Student: The target is the mRNA interferase RelE/StbE from Gammaproteobacteria: MTYELEFSEKAWKEWQKLGPTLKEQFKKKLQERLVNPHVPADRLSGLGNAYKIKLRTAGYRLVYRVVDEVLVVTVIAVGKRERGSVYQQARKR

The starting minibinder is: QKPFDIDESFKVVGVVRELLKNKHYDLAEMLKEILRANGEDTEAFRKALLKLIEIAKKEPNKEVALKEFKKILKLLDQ

Backbone model:
């Protein structure tokens, strides 16, 4: 069973700014998450069914939300680990 | 069987965004809905997409929408 991929408007704009190497790295991880999106170690507390993907070497983070009722993974934020962190932006969305 | 792999899924997301950019809001929502409703059945999705194309032919500014939907049909045919 594979979940469908969606992007929020803001996350799509952030995604489009990524270089091709970062896009490929996130695509590999998203492919795995679309098969099995509930990863307890990466769950964000206080944000429902939201999870993180980290590219530790590059210092980039991606946050997605899971809607099991319609089998959708929605990317809600992606960006570098800096101040105004990706996680704080995901909490406002 | 599922209609799209991960790379194709990103192209579909791009189609949705191009429709929105060109103010085809209803067509974009219909595309998202047929993808969700038929995500496990390529034949069902193809049939629904062909019906959506017929709806798009009746729209003003249809050229962008038809071009974008044809990109999705090509993905289904590879």
């Amino acid at each position: 069973m594979t979940y469908e991929l969606e992007f929020s408007e803001k996350a799509w704009k952030e995604w489009q700014k990524l270089g091709p190497t970062l896009k490929e790295q996130f695509k590999k991880k998203l492919q795995e998450r679309l098969v099995n999106p509930h990863v307890p170690a990466d769950r964000l507390s206080g944000l429902g069914n939201a999870y993180k993907i980290k590219l530790r070497t590059a210092g980039y983070r991606l946050v997605y939300r899971v809607v099991d009722e319609v089998l959708v993974v929605t990317v809600i934020a992606v960006g570098k680990r800096e101040r105004g962190s990706v996680y704080q932006q995901a909490r406002k969305r | 069987q599922k209609p799209f792999d991960i790379d194709e899924s990103f192209k579909v997301v791009g189609v949705v965004r191009e429709l929105l950019k060109n103010k085809h809001y209803d067509l974009a929502e219909m595309l998202k809905e047929i993808l969700r409703a038929n995500g496990e059945d390529t034949e069902a999705f193809r049939k629904a997409l062909l019906k959506l194309i017929e709806i798009a032919k009746k729209e003003p500014n249809k050229e962008v929408a038809l071009k974008e939907f044809k990109k999705i049909l090509k993905l289904l045919d590879q």

Tutor: All structures and binding outcomes here are computed predictions, not measurements.

Student: Where does the binder's K2Y mutant land relative to the start?

Tutor: Above it, as predicted, so Y2 stays. In its loop, K2 rests against target T2, whereas tyrosine has no steady partner. Binder F10 gains a contact with target W12, so the benefit may be indirect.

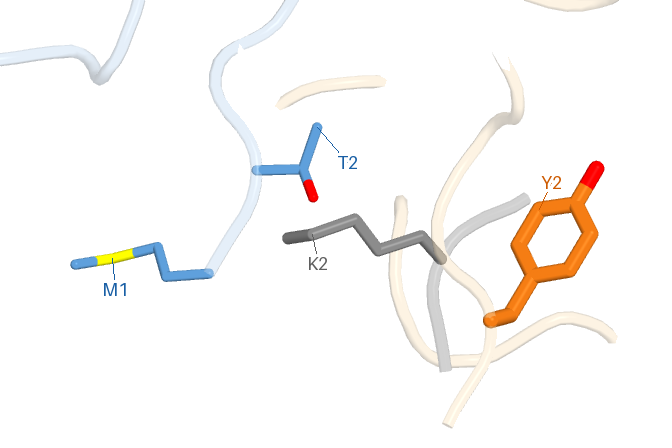
K2Y near target M1 and T2, with the old side chain gray, the new one orange and target residues blue. The close-ups each come from a single predicted structure, whose polar contacts are dashed; the description keeps to bonds found in a majority of the models.

Student: How should L35N rank against the best design so far?

Tutor: Far below it in predicted binding. L35, in helix 2, only grazes target E4, yet with asparagine the binder has no reliable placement. That small contact doesn't explain the drop.

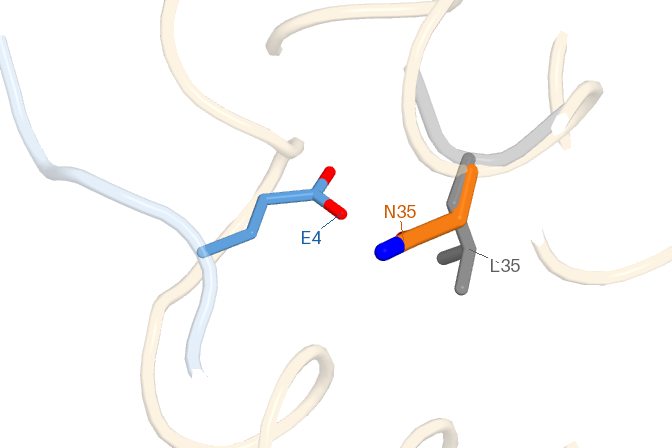
L35N beside target E4, overlaid on the earlier design's pose.

Student: Tell me plainly whether I6V helps or harms binding.

Tutor: It harms predicted binding badly. I6, in helix 1, lies against target K27, L30 and Q31. Valine is one carbon smaller and leaves the pose uncertain, perhaps because it underfills that patch of target helix.

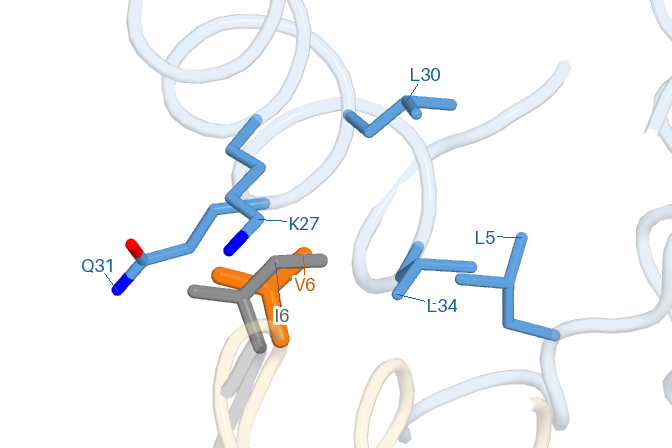
I6V among target L5, K27, L30, Q31 and L34.

Student: Does L35Q gain or lose affinity?

Tutor: It loses a great deal of predicted affinity. Leucine's light touch on target E4 gives way to an unsettled complex. A polar amide may disturb hydrophobic packing within the binder.

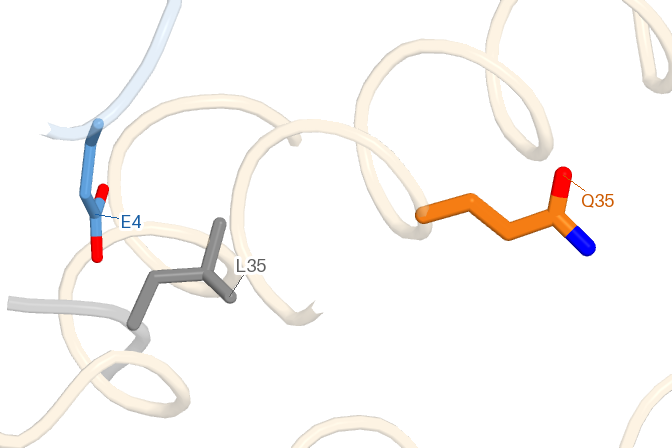
L35Q beside target E4, overlaid on the earlier pose.

Student: Should I expect L35A to boost binding?

Tutor: No, expect a steep decline. Where leucine brushes target E4, alanine yields no dependable pose. Alanine is nonpolar and suits helices, so leucine's bulk probably matters too.

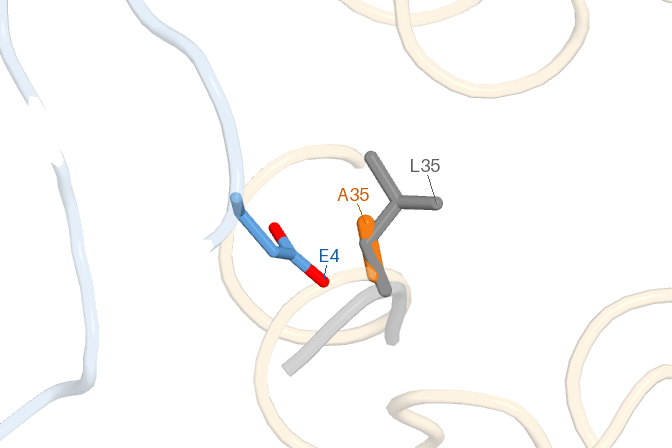
L35A beside target E4, overlaid on the earlier pose.

Student: Where does L35R land?

Tutor: Far below the best design so far, by prediction. Arginine could in principle pair with target E4, which leucine only skims, but no convincing complex emerges.

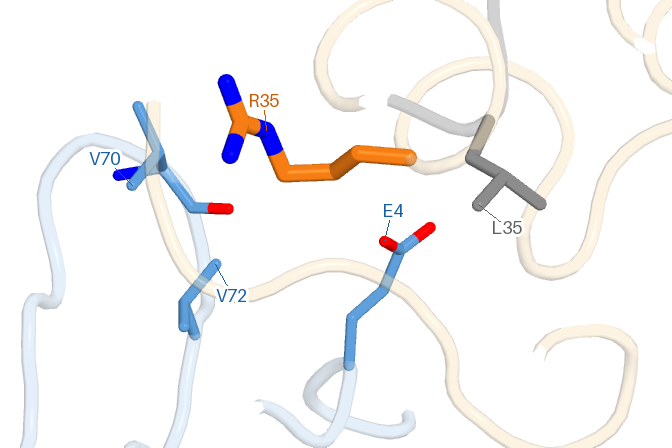
L35R with target E4, V70 and V72, overlaid on the earlier pose.

Student: How should D7Y be ranked?

Tutor: Far lower in modelled binding. D7, in helix 1, forms a salt bridge with target K27. Tyrosine lacks the negative charge, which may be why the binder's placement becomes uncertain.

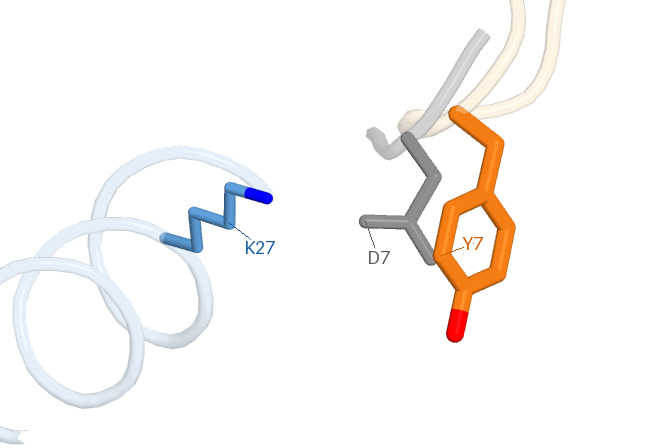
D7Y with target K27, overlaid on the earlier pose.

Student: Does F10D help or harm?

Tutor: It is predicted to harm binding severely. F10, in helix 1, nestles among target L5, F7, W12, W15, K27 and L30. Aspartate gives no trustworthy pose, plausibly because burying a charge in this largely hydrophobic pocket is costly.

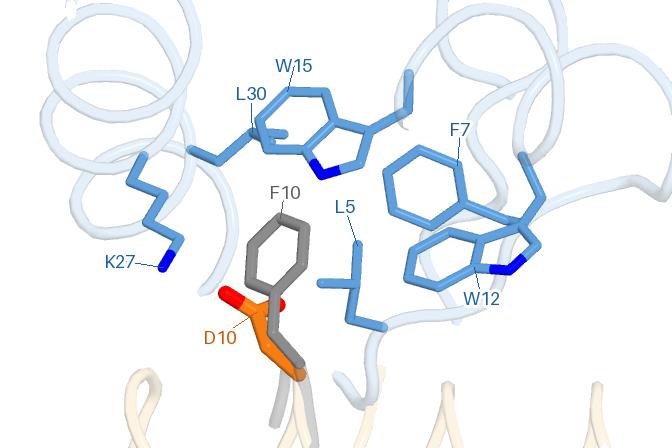
F10D among target L5, F7, W12, W15, K27 and L30, overlaid on the earlier pose.

Student: Does F10W gain or lose affinity?

Tutor: It loses heavily in the prediction. Tryptophan is still aromatic, yet phenylalanine's fit gives way to an uncertain pose. The double ring may be too large for the pocket.

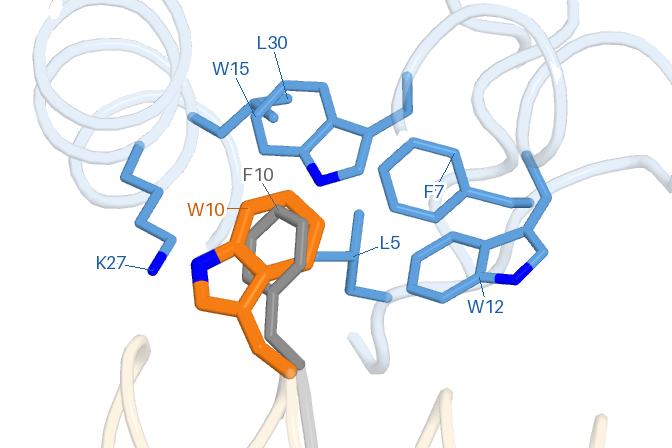
F10W among target L5, F7, W12, W15, K27 and L30.

Student: Should I expect a boost from P3L together with I6V?

Tutor: No, expect a large decline. The binder's loop residue P3 has no lasting target contact, I6 meets target K27, L30 and Q31, and the mutant cannot be placed reliably. I6V alone also fares badly, so we learn only that P3L doesn't rescue it.

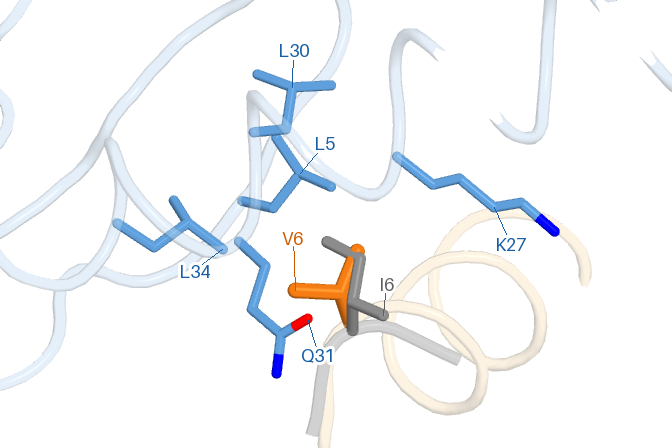
I6V in the double mutant, with target L5, K27, L30, Q31 and L34.

Student: Where does F10M with G39H land?

Tutor: Above the best design so far in predicted binding, and both replacements carry forward. Flexible, hydrophobic M10 keeps phenylalanine's contacts with target F7, W12, W15 and K27, though not L5 and L30. In a loop where glycine has no steady partner, H39 hydrogen-bonds to the backbone of target T2. Binder Y2 now touches T2 as well. Neither replacement appears alone, so the credit can't be divided.

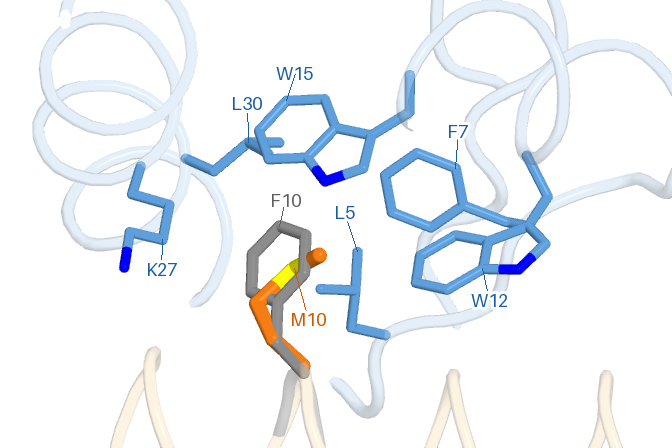
F10M among target L5, F7, W12, W15, K27 and L30.

Student: How should L35N rank on this new background?

Tutor: Far below it, the prediction says. Asparagine turns a faint contact with target E4 into a hydrogen bond, and binder R36 gains a salt bridge to E4. These apparent gains leave the decline unexplained.

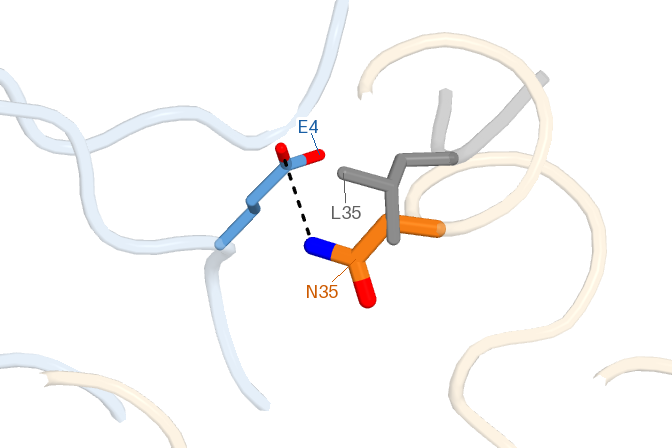
L35N beside target E4.

Student: Tell me plainly whether R17N helps or harms.

Tutor: It helps predicted binding, and N17 is kept. R17, in helix 1, hydrogen-bonds to the backbone of target F7 and lies against E9 and W12; asparagine retains only W12. Elsewhere, binder Y2 gains a hydrogen bond to target E4, binder L20 meets target E9, and binder R36 reaches target V72. The shorter side chain may let the partners settle together differently.

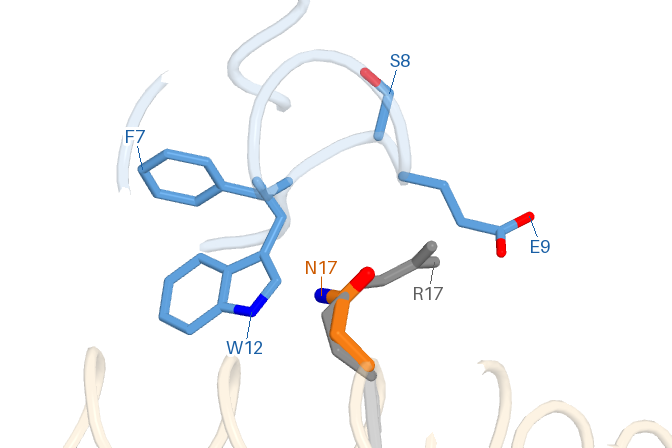
R17N with target F7, S8, E9 and W12.

Student: Does the reversion Y2K gain or lose affinity?

Tutor: Neither; predicted affinity is about unchanged, and Y2 stays. Lysine gives up tyrosine's contacts with target T2 and E4, including the hydrogen bond. Binder H39 gains a hydrogen bond to target T2 but leaves target Y3. Tyrosine seems dispensable on this background.

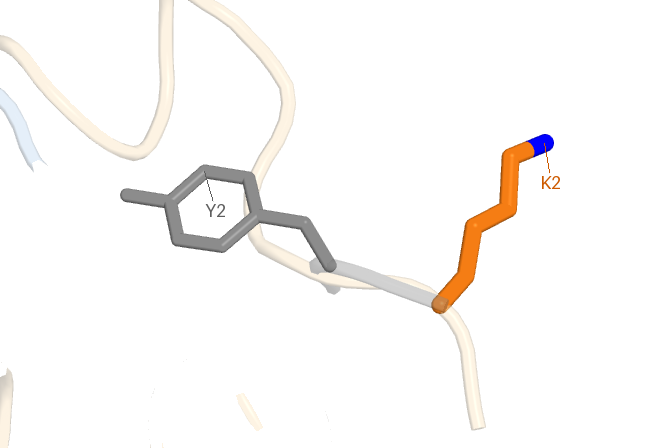
Y2K, with the old binder overlaid on the new pose and no target residue near enough to draw.

Student: Should I expect L35W to boost binding?

Tutor: No, expect a sharp decline. Tryptophan touches target E4 as leucine does, but binder Y2 loses its hold on target T2 and E4, while binder F4 meets T2. The large ring may shift this end of the interface.

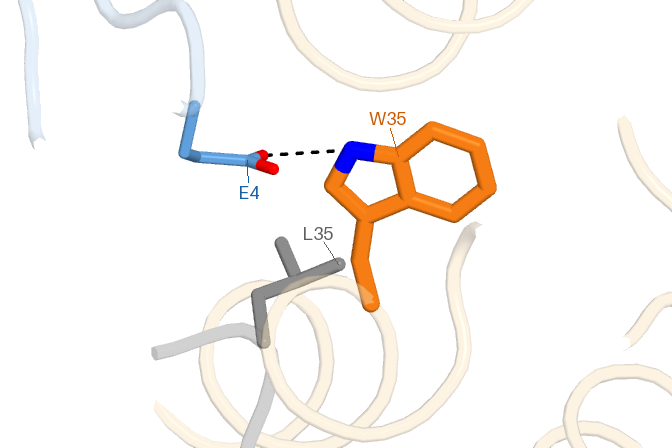
L35W beside target E4.

Student: Where does R36T land?

Tutor: On par in the prediction, so the best design so far keeps R36. This helix 2 arginine forms a salt bridge with target E6 and leans on V72, whereas threonine just skims target V70 and V72. The bridge apparently adds little, perhaps because water competes for those charges.

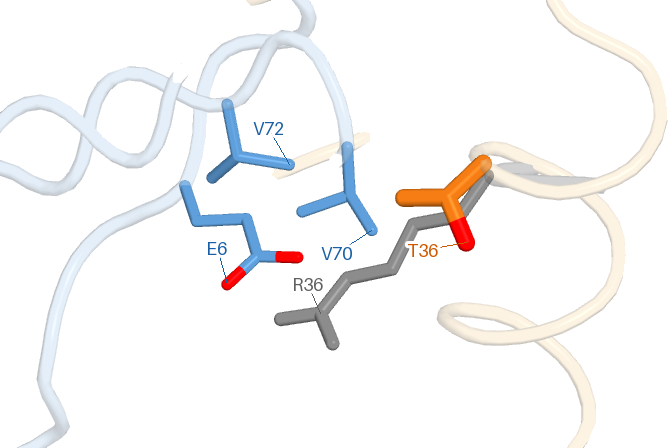
R36T with target E6, V70 and V72.

Student: How should I6Q be ranked?

Tutor: Far lower in computed binding. Isoleucine's seat against target K27, L30 and Q31 gives way to no clear pose. Taken with valine, polar glutamine suggests that this position needs both hydrophobicity and sufficient size.

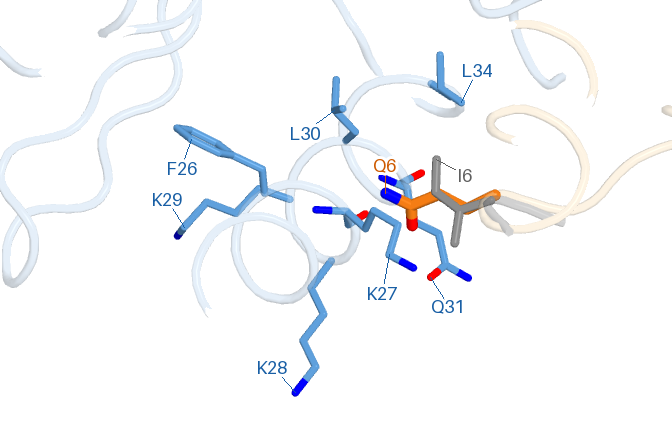
I6Q with target F26 through Q31 and L34, overlaid on the earlier pose.

Student: Does L20M with L35F help or harm?

Tutor: The pair greatly harms predicted binding. M20, in helix 1, still touches target E9, and F35 still touches target E4. Binder M10 gains target L5, but binder Y2 and H39 lose their packing against target E4 and Y3, respectively. The other position 35 mutants make L35F the likelier cause, though it isn't isolated here.

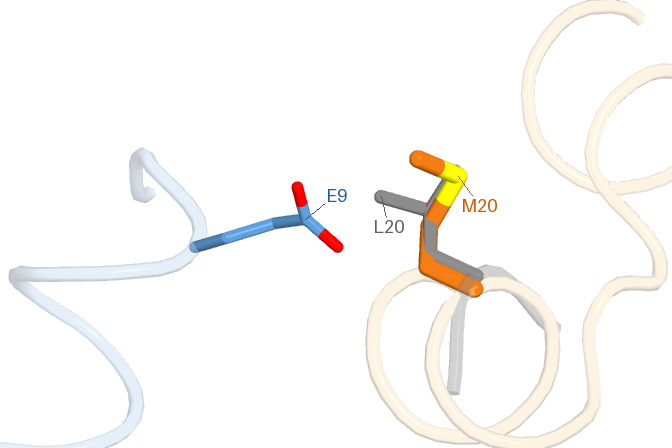
L20M beside target E9.

Student: Which design is best overall?

Tutor: The one carrying K2Y, F10M, R17N and G39H. It is predicted to bind far better than the start, with a confidently modelled interface.

Its sequence is: QYPFDIDESMKVVGVVNELLKNKHYDLAEMLKEILRANHEDTEAFRKALLKLIEIAKKEPNKEVALKEFKKILKLLDQ

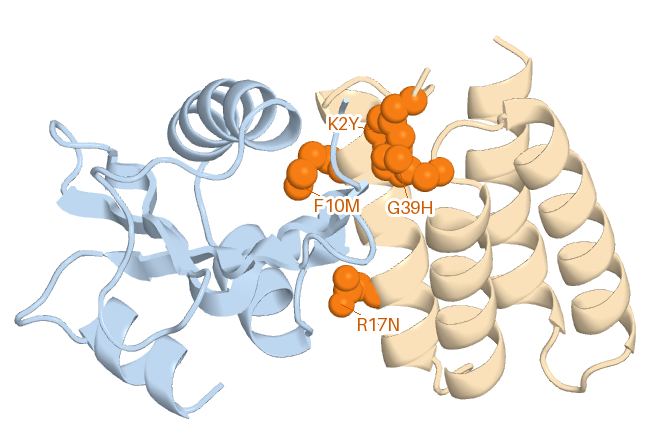
The whole final complex, with the target pale blue, the binder pale orange and side chains that differ from the start as orange spheres.

Student: What does this target want from a binder?

Tutor: The predictions favor a closely fitted hydrophobic face on helix 1. That means isoleucine at 6 against target K27, L30 and Q31, and methionine or phenylalanine at 10 among target F7, W12 and W15. Beside these, they favor aspartate at 7 to pair with target K27, and asparagine over arginine at 17, next to target W12.

On helix 2 they favor leucine at 35 over every alternative tried, possibly because it supports the binder's own packing. Binder H39 reaches the target's N-terminal backbone, though its benefit is seen only alongside M10. Positions 2 and 36 look more tolerant in the best design.

They argue against a smaller or polar residue at 6, tyrosine in place of the charge at 7, aspartate or tryptophan at 10, and replacing L35 just because its contact with the target looks slight.